Designing a minibinder for an S-protein homolog

The target is an S-protein homolog from Erythranthe guttata.

Target sequence: MASEKRKCIITPKYTIYVANSLPSDSPQLRLHCASKDDDLGFHNLTTGQIFKWDFCNSYIQNTLFFCHLWWGSKDRAFVVFSSKHRNECFSHSCYWEADPEGILFDGVYPPQILVKYYDWKNASGI

Starting binder: LSVDAIADMLKGFSLKSKKIFLENSDSLFEQFAAGMSKKERKRLKKLFKDLKETVEREEAAAKAAQ

A model of the two together, with the target as the first chain:
């Protein structure tokens, strides 16, 4: 899935970051992200590691990426990028951080002011 | 996001990506439904149901072609 430096001809290039800021003595962060045509696979991150990728925003503004994150007995699935809300990624960077309190976001990289967007959920027994 | 916008985005999903989306549908539904009216949530629920039916149909077609 890694590519050479991506070049976007007509539309802006966006970069998505998913970072592990969880305690190093707790379970590693596992993630699985996908979009309409891409399955980015499963990844395990140790504390301080970042999974990142870039893409060209869709010409017709219909790009959607979503991720599922697991932390021990907790998990959360959420949209990490939507063309309709691309303005929240001010520098064309969308930074997400897994923290014990939840999932945090900043529209710049490196992050300046993180805001909690989502709580962790207890993993379903189903 | 509006229900129509979500439908538009999902329309182009590959079978594999639709399946991944549906595996996470409860969480994603809650995220999309935040701030929606009861009427809009009903429409969103129908959209997810229709997507599931579409995936079932596409999987059956893919299996038949093997």

Every structure described here is a computed model, and every binding outcome is a prediction drawn from those models, not a measurement.

Q: The starting binder is the first incumbent, the design to beat. Its F13 touches target S35, K36, L64 and F66, its L28 touches F66 and F78, and its Q31 lies against F78 and hydrogen-bonds to Y118 and the V79 backbone. What does F13H/L28I/Q31R do?

A: Predicted binding is weaker, and no reliable pose emerges. Hydrophobic packing and hydrogen bonding may both suffer, but no single substitution can be blamed.

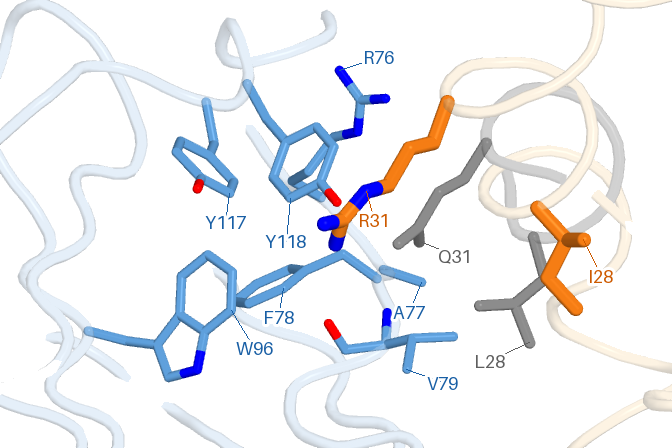
Q31R and L28I overlaid on the earlier pose near target F78, V79 and Y118, with old side chains gray, new ones orange and target residues blue. Only one of the repeated predictions is pictured each time, with dashes for its possible hydrogen bonds; a bond that most other predictions lack is treated as absent in the text.

Q: Binder L1 rests against target K84 and H85, while L10, in the first helix, makes no lasting target contact. How does L1W/L10H fare?

A: It weakens predicted binding and leaves the placement uncertain. Tryptophan may be too bulky, or histidine may disturb the binder's own packing.

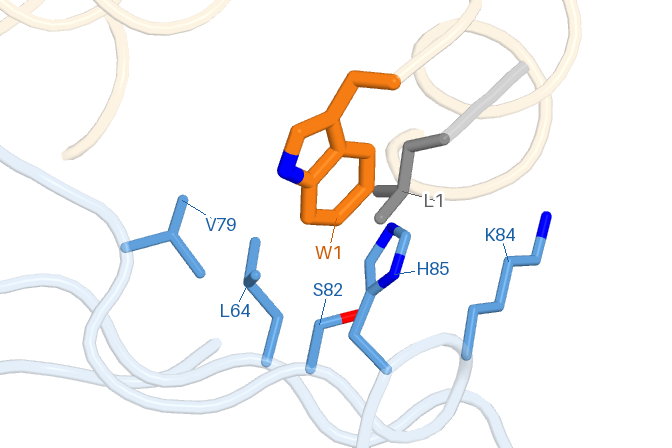
L1W near target S82, K84 and H85.

Q: Binder F21, in the second helix, sits against target F66. What follows from F21L?

A: Predicted binding weakens, with no dependable pose. Leucine is still hydrophobic, so the size or flat face of the ring probably matters.

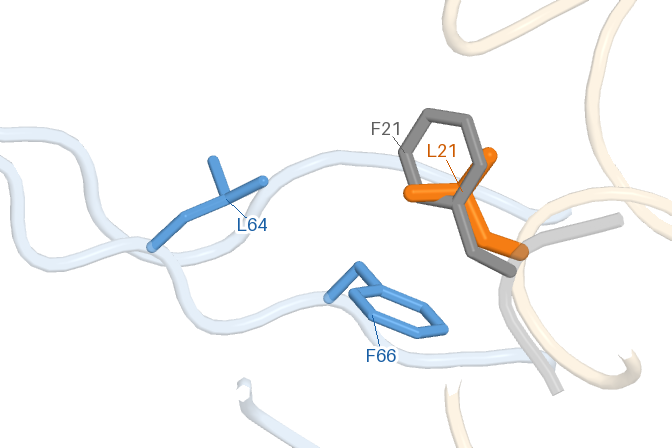
F21L beside target L64 and F66.

Q: Binder F32 touches target V79. What about F32Y?

A: The binder cannot be placed with confidence, and predicted binding is weaker. The added hydroxyl may lack a partner in these nonpolar surroundings.

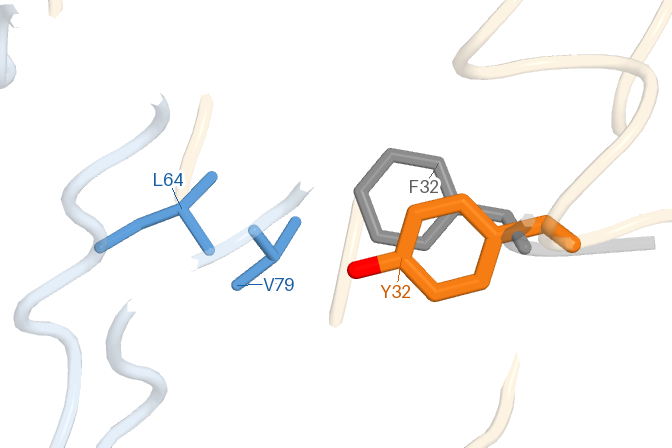
F32Y overlaid on the earlier pose near target L64 and V79.

Q: Binder S27, in the second helix, lies against target A77. What is the effect of S27D?

A: Predicted binding is stronger, and this design becomes the incumbent. D27 still touches A77, now hydrogen-bonds to its backbone, and forms a salt bridge with target K121. The carboxylate likely helps by pairing with donors that serine leaves unused.

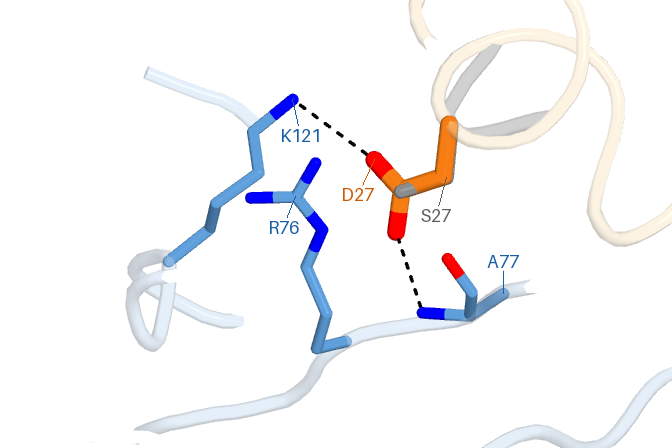
S27D with target R76, A77 and K121.

Q: Binder M9, in the first helix, contacts target N62, L64 and K84. Binder S17, in the second, touches K36 and hydrogen-bonds to the S35 and K36 backbone. How does M9T/S17L compare?

A: The pair gives weaker predicted binding, and the pose shifts. T9 reaches only L64, while L17 lies against A34 and F66. The position 17 hydrogen bonds vanish, as do those from binder S14 to target K36. Losing this anchor may explain the result, though T9 could contribute.

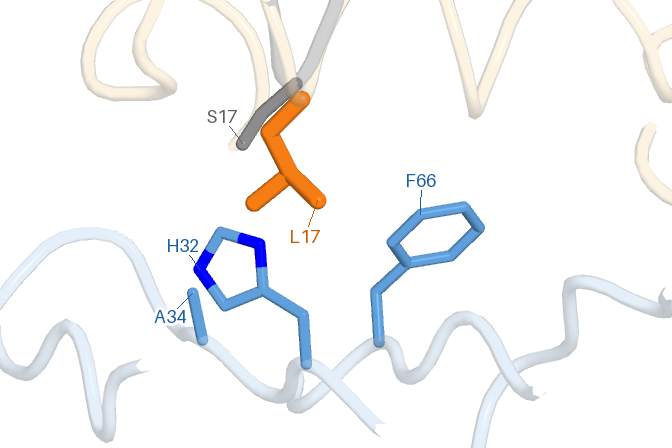
S17L near target H32, A34 and F66, with the old binder overlaid on the new pose.

Q: Binder G12 only grazes target K36 and D37, and S17 bonds to the S35 and K36 backbone. What happens with G12A/S17V?

A: Predicted binding is weaker. A12 meets K36 and V17 meets A34, S35 and F66, but valine has no hydroxyl to keep serine's hydrogen bonds. Binder Q31 also trades its bond to target Y118 for one to the A77 backbone. Added packing apparently fails to compensate, and either substitution may be responsible.

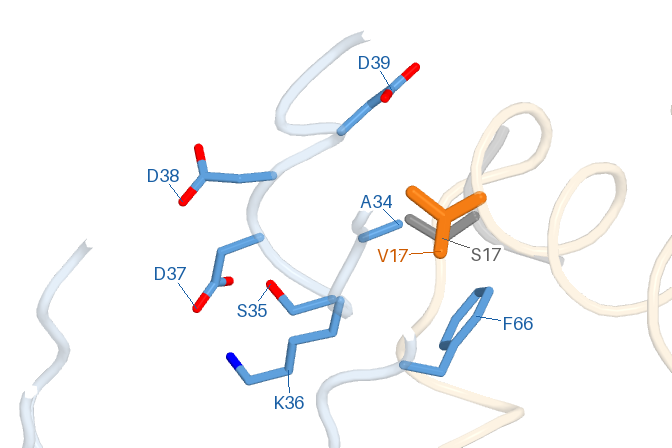
S17V near target A34, S35, K36 and F66.

Q: In the incumbent carrying D27, binder F32 touches both target L64 and V79. What does F32Y do here?

A: Predicted binding is much weaker, again without a trustworthy pose. The same direction in both backgrounds suggests that this hydrophobic spot accommodates a hydroxyl poorly.

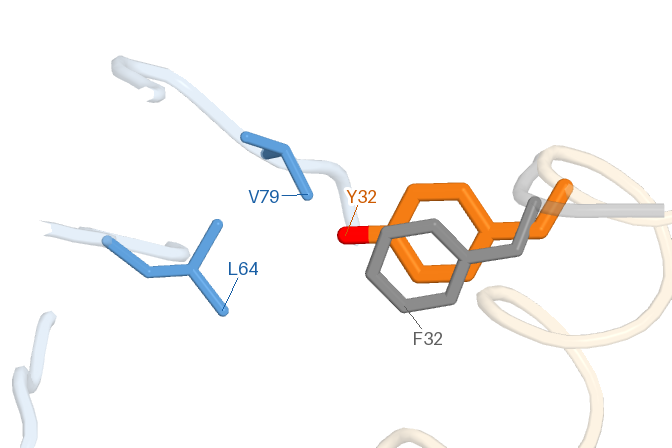
F32Y beside target L64 and V79, overlaid on the earlier pose.

Q: Binder L28, in the second helix, nestles against target F66 and F78. What comes of L28K?

A: Predicted binding weakens. The binder adopts a different pose, with K28 against target L64. Burying a charge between aromatic rings is costly, which plausibly drives the move.

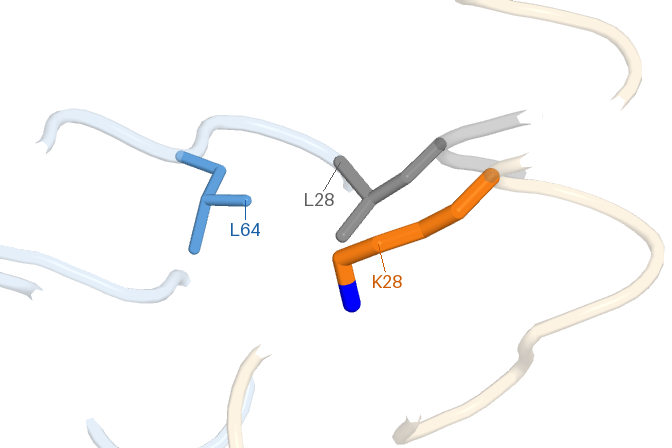
L28K near target L64, with the old binder overlaid on the new pose.

Q: Binder L1 now touches target K84. How does L1F perform?

A: Its predicted binding is weaker. F1 reaches target S82 and H85 as well as K84, so the contacts do not explain the loss.

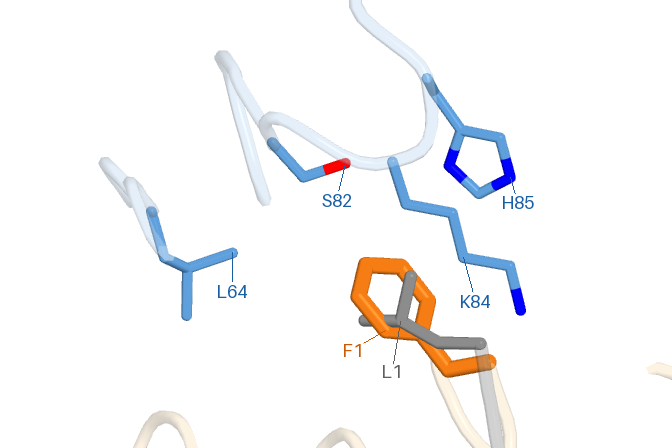
L1F with target S82, K84 and H85.

Q: Binder M9 lies against target N62, L64 and K84. What does M9H bring?

A: Predicted binding is much stronger, making this the incumbent. H9 keeps those neighbors, adds T63 and hydrogen-bonds to target S82, while binder D8 gains a salt bridge with K84. Histidine probably suits this partly polar site by offering both packing and hydrogen bonding.

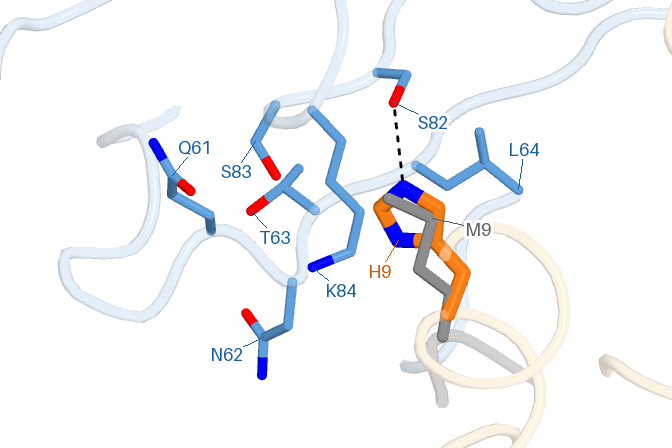
M9H among target N62, T63, L64, S82 and K84.

Q: Binder F13, in the loop between the helices, covers target K36, L64 and F66, and S17 bonds to the S35 and K36 backbone. What is the result of F13K/S17K?

A: Predicted binding becomes much weaker, and no convincing pose remains. The design removes a ring and a hydroxyl while adding positive charge near target K36, and any of these could hurt.

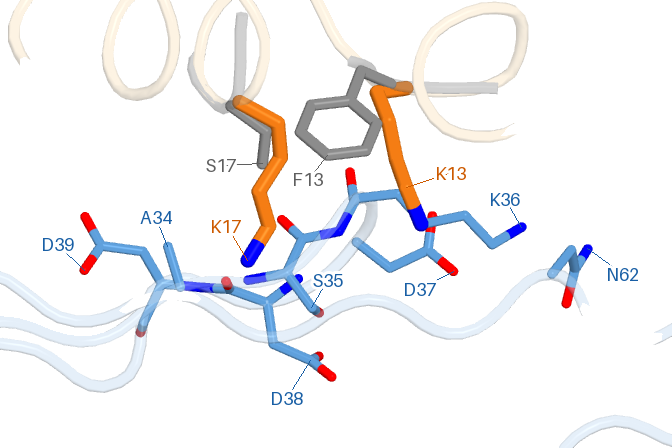
F13K and S17K overlaid on the earlier pose near target S35, K36 and D37.

Q: Binder G12, at the end of the first helix, just brushes target K36. What does G12A do alone?

A: It makes predicted binding weaker. A12 hardly reaches K36 and D37, while binder A5 and D8 lose target K84, and H9 loses its bond to S82. Glycine may allow a turn that positions the helix. This also means S17V need not account for the earlier G12A/S17V result.

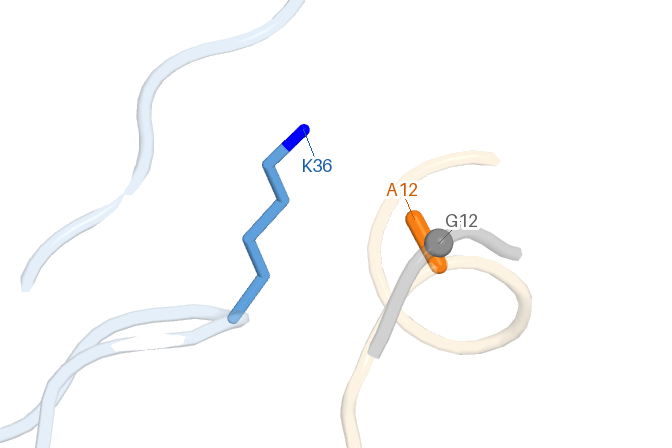
G12A beside target K36.

Q: Binder L1 now contacts target S82, K84 and H85. How does L1N turn out?

A: Predicted binding is much weaker, and the pose is unresolved. A short polar side chain may lose useful nonpolar contact, although so large an effect at the chain's end is hard to explain.

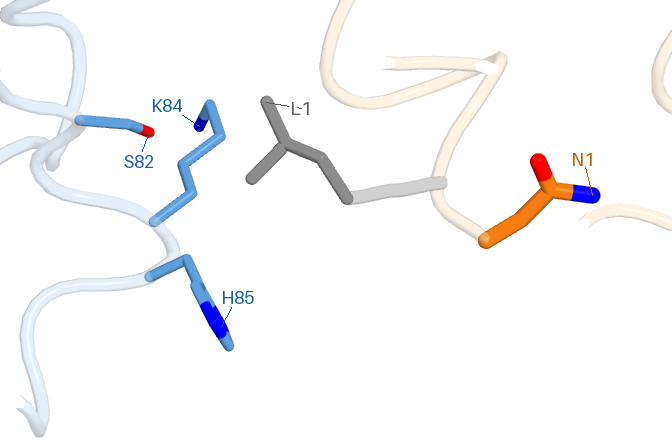
L1N overlaid on the earlier pose near target S82, K84 and H85.

Q: Binder H9 touches target N62, T63, L64 and K84 and bonds to S82, while S17 bonds to the S35 and K36 backbone. What does H9I/S17T do?

A: Predicted binding strengthens, and both substitutions enter the incumbent. T17 keeps the backbone hydrogen bonds and packs against S35 and F66. I9 touches only N62 and L64. Binder F32 gains target L64, and L1 loses its contacts. Threonine plausibly combines serine's hydroxyl with valine's packing, but neither substitution is isolated. The bond to S82 appears dispensable.

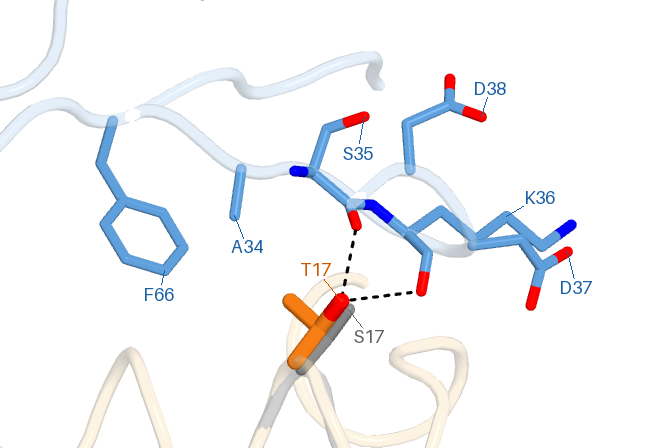
S17T with target S35, K36 and F66.

Q: Binder A5 scarcely reaches target N62, K16 forms a salt bridge with D39, and N24 touches A77 and hydrogen-bonds to H68. How does A5D/K16R/N24Y compare?

A: Predicted binding is stronger, and all three are carried forward. D5 forms a salt bridge with target K84, and R16 retains the one with D39. Y24 hydrogen-bonds to H32 and spreads across H32, F66, H68, W70 and A77. The new charge pair and broader aromatic contact are both plausible contributors, but their shares are unknown.

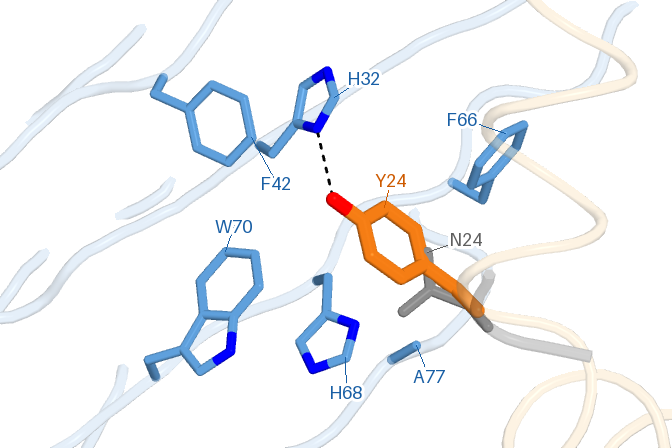
N24Y among target H32, F66, H68, W70 and A77.

Q: Binder L1 touches target K84, and D5 forms a salt bridge with it. What happens with L1F/D5H?

A: Predicted binding is about the same, so the incumbent stays. F1 contacts target L64, S82 and H85, and H5 contacts N62 and K84. The extra packing may offset the lost salt bridge.

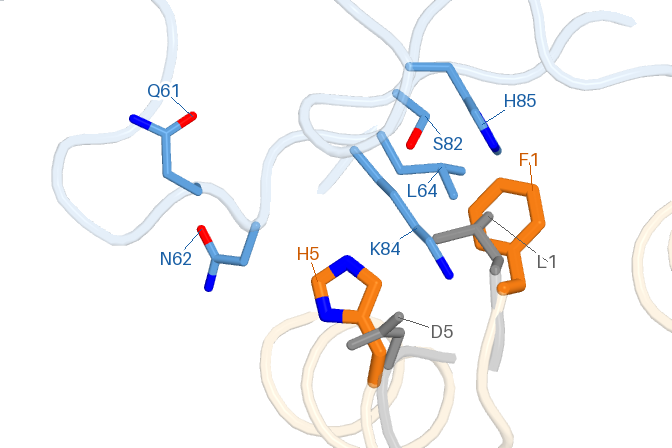
L1F and D5H near target N62, L64, S82, K84 and H85.

The best design overall carries A5D/M9I/K16R/S17T/N24Y/S27D. Its modelled interface is confident, and its predicted binding is much stronger than the starting binder's.

Final binder: LSVDDIADILKGFSLRTKKIFLEYSDDLFEQFAAGMSKKERKRLKKLFKDLKETVEREEAAAKAAQ

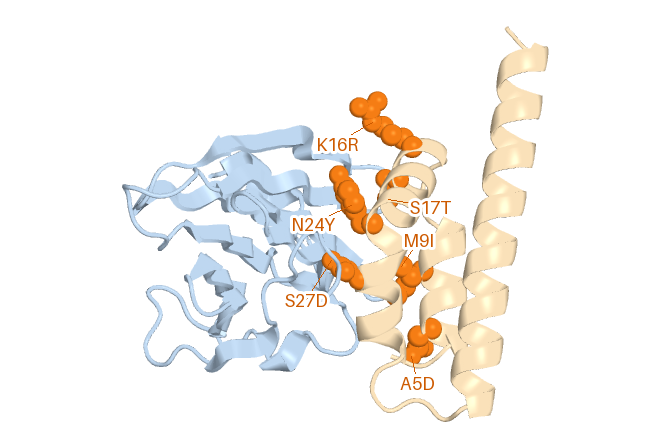
The final complex, with the target pale blue, the binder pale orange and side chains that differ from the start as orange spheres.

The predictions favor a hydrophobic center over target L64, F66, F78 and V79, supplied by binder F13, F21, L28 and F32. Avoid a smaller side chain at 21, lysine at 28 and a hydroxyl at 32. Beside this center, the best design places tyrosine at 24 against target H32, H68 and W70, and keeps Q31 bonded to Y118 and the V79 backbone.

Along the target's S35 and K36 backbone, the models favor a small hydroxyl-bearing residue at binder position 17, alongside S14, with glycine kept at 12. Position 9 accommodates histidine or, with T17, isoleucine against target N62 and L64. Leucine remains the safest choice at position 1, where asparagine is especially unfavorable.

Around the rim, the predictions favor complementary charges: binder D27 and E30 toward target K121, a basic residue at 16 toward D39, and optionally an acid at 5 toward K84. Extra contacts alone do not ensure stronger predicted binding.